The target is an arsenate reductase from Bacteria, an enzyme that reduces arsenate to arsenite; the chain shown may be one domain of it. The binder is an 86-residue minibinder built from helices. Every structure and every binding label here comes from computed interface scores, not from experiments.

Target sequence: MAVTLWHNPRCSKSRQTLALLQDRGIAVTVRDYQKQPPSMIELQDVLRKLGQPASTLLRWKDSDLPKNASENDILAALAANPKLIERPAVITDTAARIGRPPEAVLEIV

Starting binder sequence: SNYSEKEMEEIAREIFKLYIQNIGDPKKFAQAALEVVLKKKIVLEELDKIMAMVAKMTKQQGIPGGEEEADDIHEMMLIELEKQNQ

In silico complex, binder last:
């Protein structure tokens, strides 16, 4: 099972999530998603694996989007500006979780 | 580490006071907090512990969104430190 972390090293929750996975002996591919932005296809894949609305992946306080923005509007915003992506995200072959709290990612690994 | 747990708690209280003094101006808070970090030569591991204490203090005081605000300010301080090292 491949485990990928969309990581922001300046975010304490992201560092805590990485440490938690490493402490459990899980091999993690670390992606600095702000330097290597996810494609539209990758974002759609993560949203499908989250099984929740795109609003779950959006950092609302950094966004200009209205609360009633469509799924497509949110997706387009995330693709255009990776700083709007909530971190950390842990992605496996079949599932994804946001590490807020960090322990939530243990549900899928 | 240069600081004991008690000393880090005292530093966290100092930073929390700066947070209260600068409510509504996160850049001013981040800059003031960064000045404390630099003056006291706080290393990354100590800063993580101190800012976790600050976040906890916001929760204890019932400040809505304070934990996430403390996390965001922590990131802003790290960005500023990276700029100063360039």

The site is strongly basic. On the target, S12, K13, R15 and K61 sit in helices, while N8, R10, R59, E86, R87 and R100 sit in loops. The binder faces them mainly with its helix 4, helped by helix 3. In the starting model, binder D48 pairs with R15, D71 with K13, D72 with R59 and K61, and E82 with R10. Binder E75 hydrogen-bonds to N8, packs against R10 and pairs with R87, and L78 and I79 also lie against R10.

## Trial 1: position 72

The first mutant carries D to Q at position 72, on helix 4. Once it is introduced, the interaction between binder and target is predicted to weaken greatly, so the starting design remains the best design so far. D72 forms salt bridges with the target's R59 and K61. Q72 is polar but uncharged, and the model no longer places it reliably. The likely reason is the lost negative charge between two basic residues.

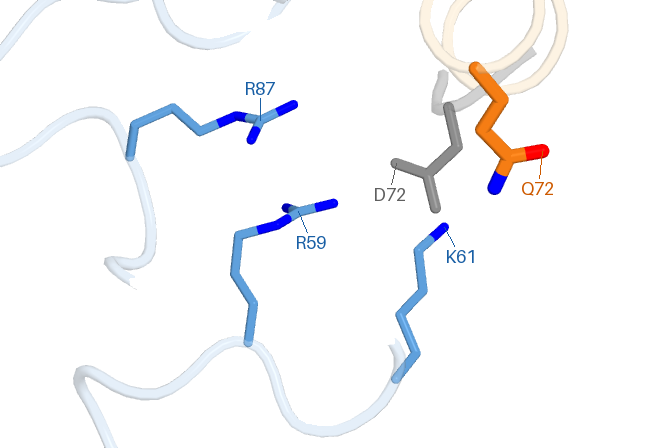
Close-up of D72Q on the binder, old side chain gray and new one orange, with target residues R59, K61 and R87 in blue. The close-ups each come from a single predicted structure, whose polar contacts are dashed; the text counts only contacts that most of the models share.

## Trial 2: positions 75 and 79

This mutant combines E to W at position 75 with I to Q at position 79, both on helix 4. Against the target, the pair makes for a much worse binder by prediction, and the starting design is kept. E75 touches N8, R10 and R87 of the target, and I79 packs against R10. Neither replacement has a dependable modelled position. W75 cannot supply the acid's charge, which probably hurts, but the two mutations are not separated here.

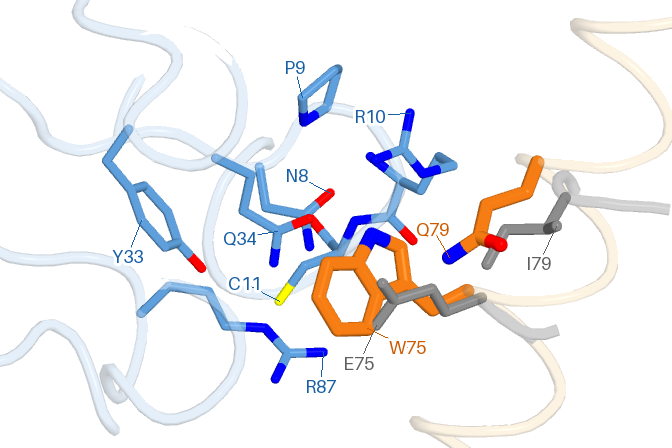
Close-up of E75W and I79Q, laid onto the earlier design's pose, with target residues N8, P9, R10, C11, Y33, Q34 and R87.

## Trial 3: position 74

Here the mutation is H to E at position 74, on helix 4. As a result, predicted affinity toward the target is gained, and by a large margin; E74 is carried forward in the new best design so far. H74 makes only slight contact with the target's S12 and R15. E74 forms a salt bridge with R15. An acid beside an arginine is a natural match, and that new charge pairing probably accounts for the gain.

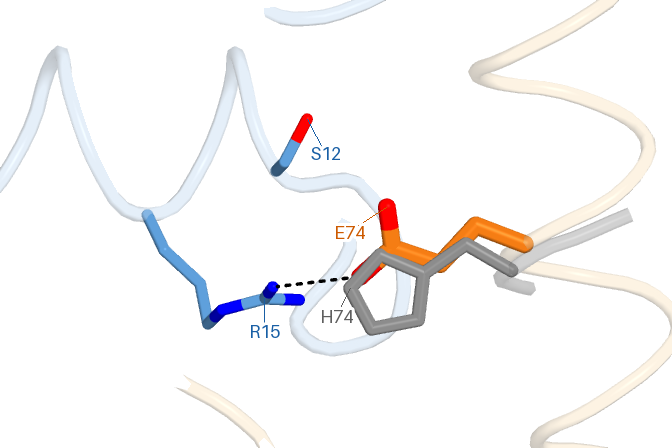
Close-up of H74E, with target residues S12 and R15.

## Trial 4: positions 67 and 74

Two helix 4 mutations come together: E to A at position 67 and E to T at position 74. With both in place, the predicted interaction is essentially unaltered, and the best design so far keeps E67 and E74. E67 pairs with the target's K13, whereas A67 has no lasting contact. T74 gives up the salt bridge with R15 and only grazes R10 and R15. The contacts do not explain how two lost salt bridges cost so little.

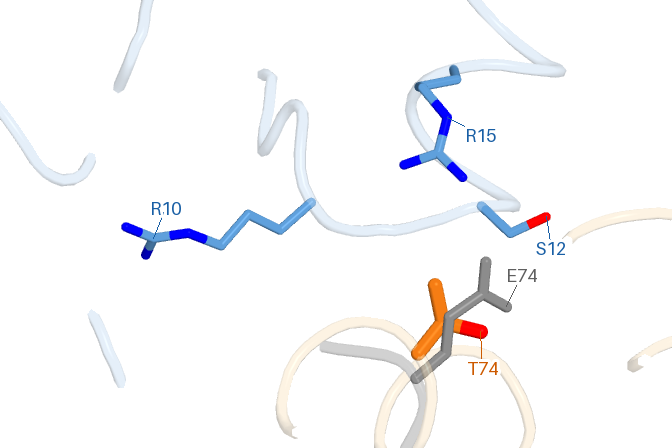
Close-up of E74T, with target residues R10, S12 and R15.

## Trial 5: position 20

The mutation is I to L at position 20, on helix 1. Against the target, it makes for a binder predicted to be about the same, and I20 is retained. Neither I20 nor L20 has a steady contact with the target. The swap also keeps the side chain greasy and the same size, so a small effect is unsurprising.

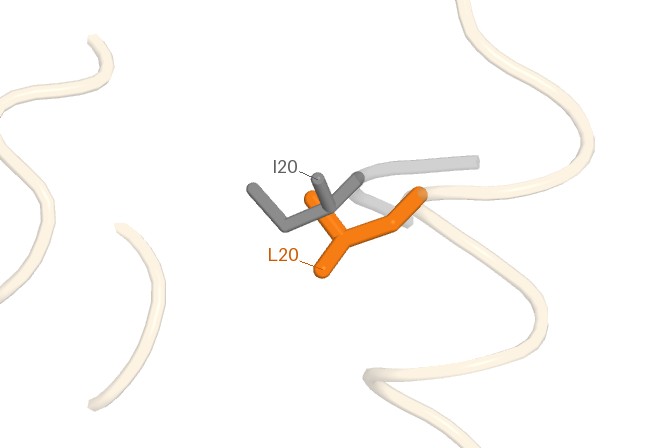
Close-up of I20L, with no target residue near enough to be drawn.

## Trial 6: positions 44 and 74

This mutant has L to Q at position 44, on helix 3, and E to Y at position 74, on helix 4. Predicted affinity toward the target is lost heavily, and the best design so far stands. L44 packs against the target's R15, a contact Q44 lacks. E74's salt bridge with R15 gives way to Y74 lying against R10.

The whole pose also shifts. Binder D48 loses R15, and D71 loses K13 and R100, though D71 now packs against C11, A52 reaches R15 and E67 hydrogen-bonds to Q16. The lost charge pairs probably outweigh these gains, but neither mutation can be singled out.

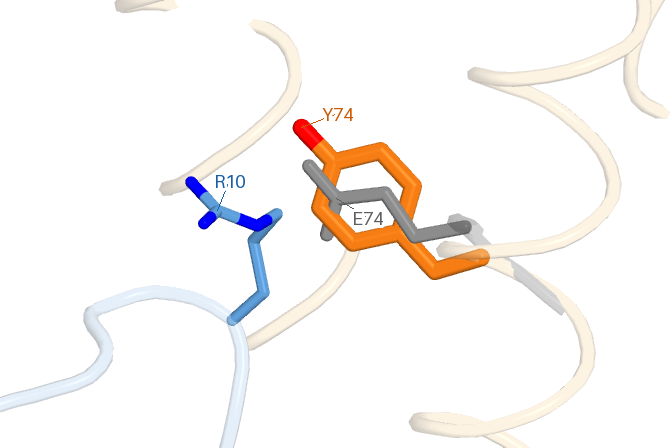
Close-up of E74Y, the old binder laid onto the new pose, with target residue R10.

## Trial 7: positions 40 and 60

K to Y at position 40, on helix 2, is joined by Q to N at position 60, on helix 3. Once both are introduced, the predicted interaction persists at about the same strength, and the best design so far is unchanged. None of the four side chains, old or new, holds a steady contact with the target. Both positions appear to lie outside the working interface.

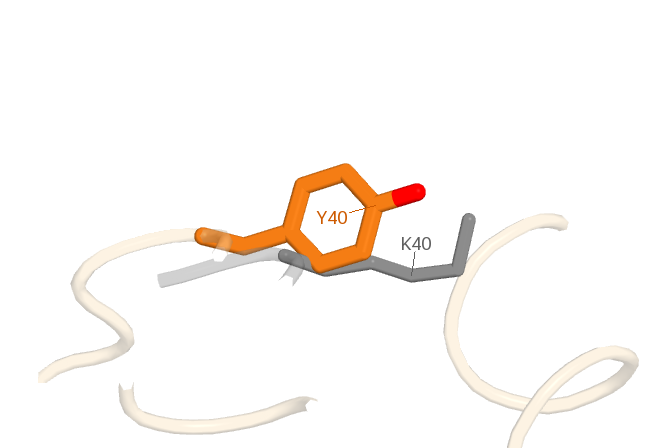
Close-up of K40Y, with no target residue near enough to be drawn.

## Trial 8: position 67

The mutation is E to D at position 67, on helix 4. It makes for a binder predicted to be about as good as before, and E67 stays in the best design so far. D67 keeps the salt bridge with the target's K13, as expected when one acid replaces another. Nearby, binder D71 loses its own salt bridge with K13, with no clear cost overall.

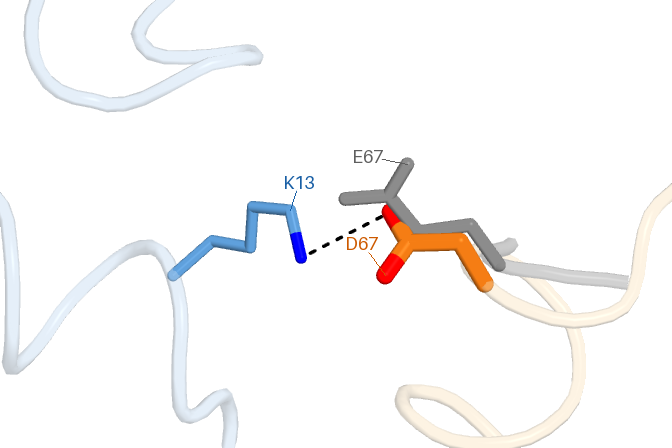
Close-up of E67D, with target residue K13.

## Trial 9: position 74

Position 74 changes again, this time alone, from E to M. Predicted affinity toward the target is lost by a large margin, so E74 remains. Its salt bridge with R15 disappears, and M74 makes only marginal contact with R10. M is uncharged and greasy, which probably suits this basic patch poorly.

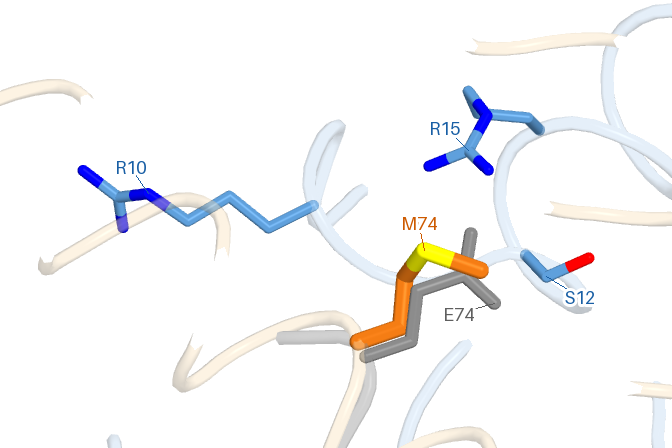
Close-up of E74M, with target residues R10, S12 and R15.

## Trial 10: position 74

The mutation is E to S at position 74. With S74 in place, the predicted interaction weakens plainly, and E74 is kept once more. The small, neutral side chain loses the salt bridge with the target's R15 and just brushes R10. Loss of charge is the likely cause, though it cannot be the whole story: the similar T74, tested alongside E67A, holds level.

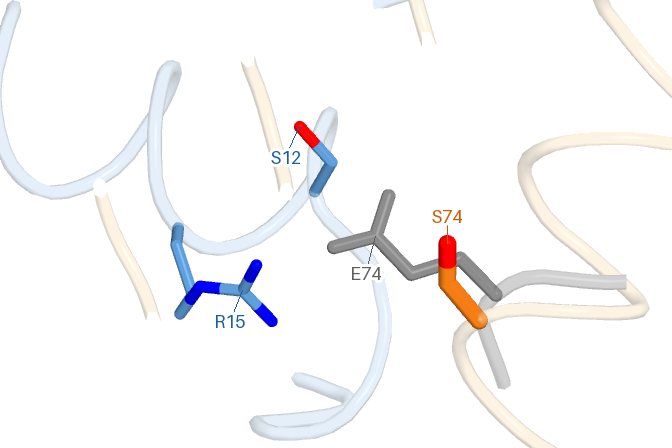
Close-up of E74S, with target residues S12 and R15.

## Trial 11: positions 68 and 74

This mutant pairs E to D at position 68 with E to R at position 74, both on helix 4. Against the target, they make for a much worse binder by prediction, and the best design so far is retained. E68 has only a faint contact with K61, while E74 pairs with R15. Neither new side chain is placed with confidence. R74 puts a positive charge where the target is already basic, so repulsion is a plausible cause, though E68D may contribute.

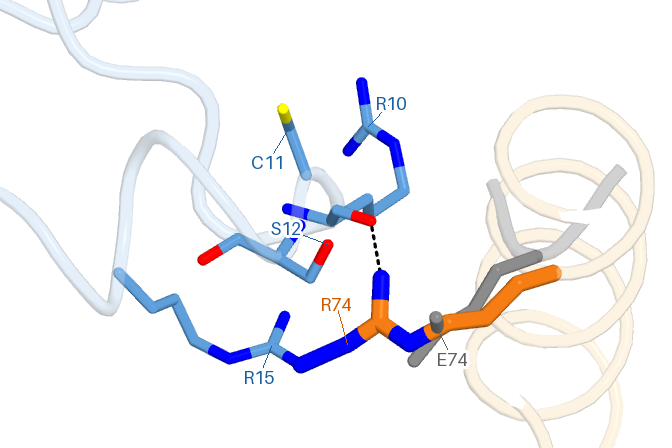
Close-up of E74R, with target residues R10, C11, S12 and R15.

## Trial 12: positions 69 and 79

The mutations are E to T at position 69 and I to E at position 79, on helix 4. Together they bring a plain loss of predicted affinity, and the best design so far stays as it is. Position 69 has the same faint contact with the target's K61 before and after. E79 still packs against R10 and adds a salt bridge to it, while binder E82 also comes to rest on R10. These contacts look richer, so they do not explain the decline.

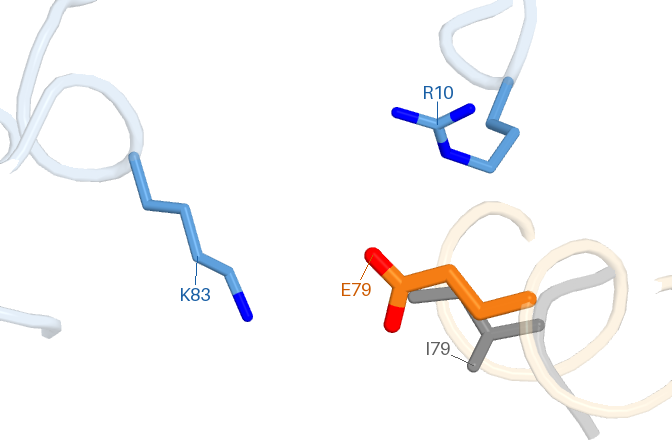
Close-up of I79E, with target residues R10 and K83.

## Trial 13: position 44

The single mutation is L to F at position 44, on helix 3. Once it is introduced, the predicted interaction weakens greatly, and L44 is retained. Both side chains pack against the target's R15, so the listed contact does not explain the drop. F is bulkier and aromatic, and may simply fit less well here.

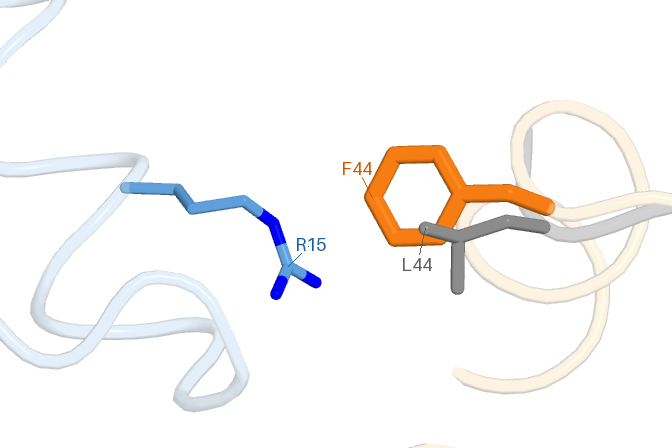
Close-up of L44F, the old binder laid onto the new pose, with target residue R15.

## Trial 14: positions 68 and 71

Two helix 4 mutations are combined: E to R at position 68 and D to E at position 71. They make for a plainly better binder by prediction, and both are carried forward with E74 in the new best design so far. R68 replaces a faint contact with K61 by a salt bridge with E86, an acid on the target, despite sitting near the like-charged R59 and R100. E71 keeps D71's salt bridges with K13 and R100. Binder D72 loses a pairing with R87.

The new R68 to E86 pair is a plausible source of the gain, but the two mutations are never tested apart.

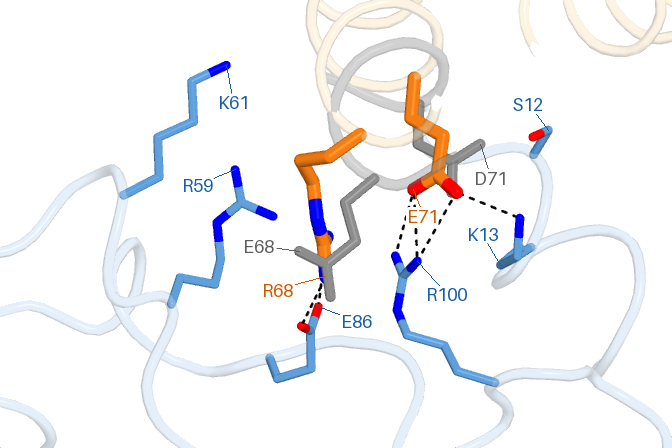
Close-up of D71E and E68R, with target residues S12, K13, R59, K61, E86 and R100.

## Trial 15: positions 72 and 79

This mutant carries D to Y at position 72 and I to W at position 79. Predicted affinity toward the target is lost by a wide margin, and the best design so far remains. Y72 has no steady contact where D72 pairs with R59 and K61. W79 still packs against R10, as I79 does. The missing acid at 72 is the likelier problem, in line with D72Q, but the bulk of W79 could also matter.

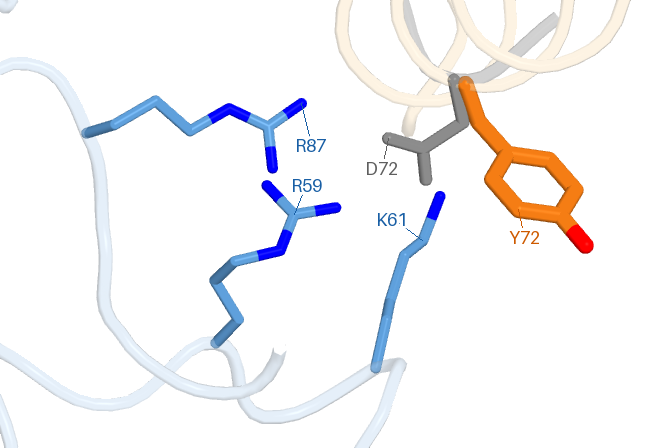
Close-up of D72Y, with target residues R59, K61 and R87.

## Trial 16: position 75

The mutation is E to D at position 75. With D75, the predicted interaction weakens greatly, so E75 is kept. D75 retains the hydrogen bond to the target's N8 and forms salt bridges with R10 and R87, but it no longer packs against R10. The charge is the same and the side chain is shorter, so reach and packing probably matter here as well as charge.

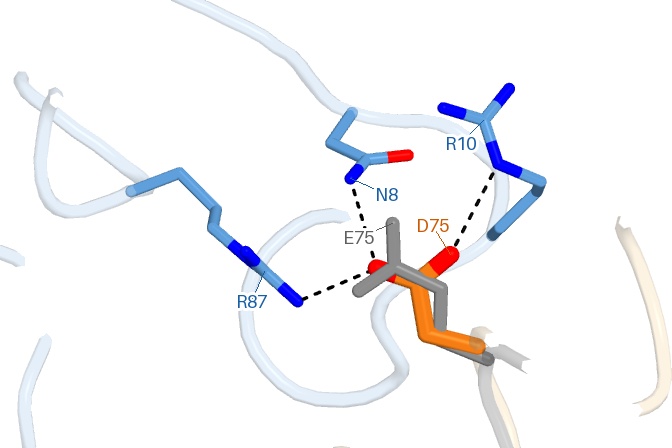
Close-up of E75D, with target residues N8, R10 and R87.

## Trial 17: positions 20 and 60

I to L at position 20 returns, now with Q to N at position 60. Against the target, the mutant is predicted to be about as good a binder as before, and the best design so far is unchanged. Neither position holds a steady contact before or after, which fits the small effect.

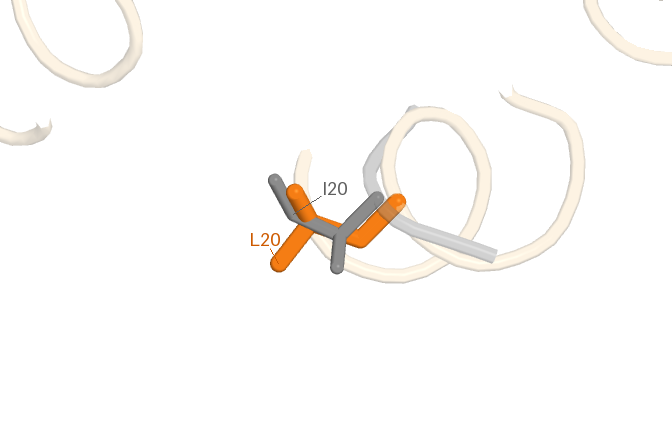
Close-up of I20L, with no target residue near enough to be drawn.

## Trial 18: positions 48 and 71

The mutations are D to L at position 48, on helix 3, and E to Q at position 71, on helix 4. As a result, predicted affinity toward the target is lost heavily, and the best design so far stands. D48 packs against S12 and pairs with R15; E71 pairs with K13 and R100. Neither replacement is reliably placed. Both remove a negative charge from a basic surface, a likely cause, though their shares cannot be told apart.

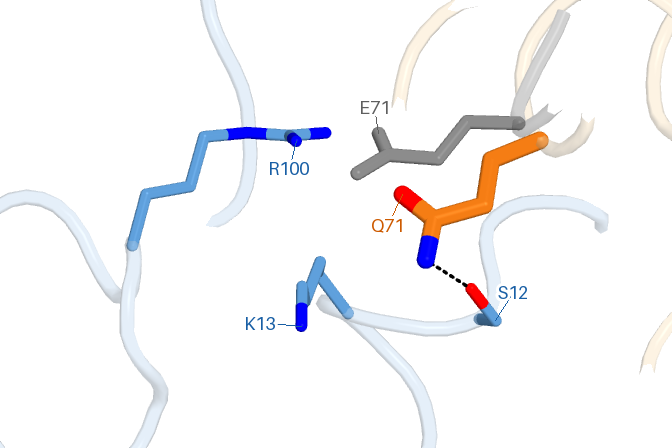
Close-up of E71Q, with target residues S12, K13 and R100.

## The overall best design

The overall best is the mutant with R68, E71 and E74, predicted to bind far better than the starting design.

Final binder sequence: SNYSEKEMEEIAREIFKLYIQNIGDPKKFAQAALEVVLKKKIVLEELDKIMAMVAKMTKQQGIPGGEREAEDIEEMMLIELEKQNQ

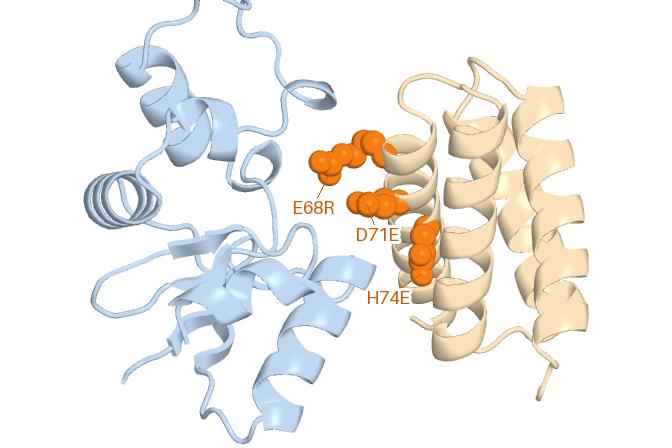
The whole final complex, target pale blue and binder pale orange, with the side chains that differ from the start as orange spheres.

## What this target wants from a binder

The predictions favor a row of acids along helix 4, matched to the target's basic residues. D72 faces R59 and K61, and both replacements tried there fall far behind, though only Q is tested alone. E75 serves N8, R10 and R87, and even the shorter D is costly. At position 74, E is the safest choice, opposite R15: H, M and S all do worse, as do Y and R in combinations, while T holds level only beside E67A.

Position 71 suits an acid, D or E, facing K13 and R100. On helix 3, D48 seems worth keeping for S12 and R15. The evidence against neutral residues at 48 and 71 comes from one joint change. R68 is a useful exception to the acidic rule because it can reach the target's E86, although its benefit is not separated from that of D71E.

Greasy contacts need care too. L44 is favored over the bulkier F against R15. I79 against R10 is best left alone, since every mutant that changes it does worse, always with a second mutation present. L78 and E82 also contact R10 but are untested. Position 67 tolerates change, and positions 20, 40 and 60 offer little leverage.

Above all, the predictions advise against removing acids that face the arginines and lysines, and against assuming that a preserved contact means preserved binding.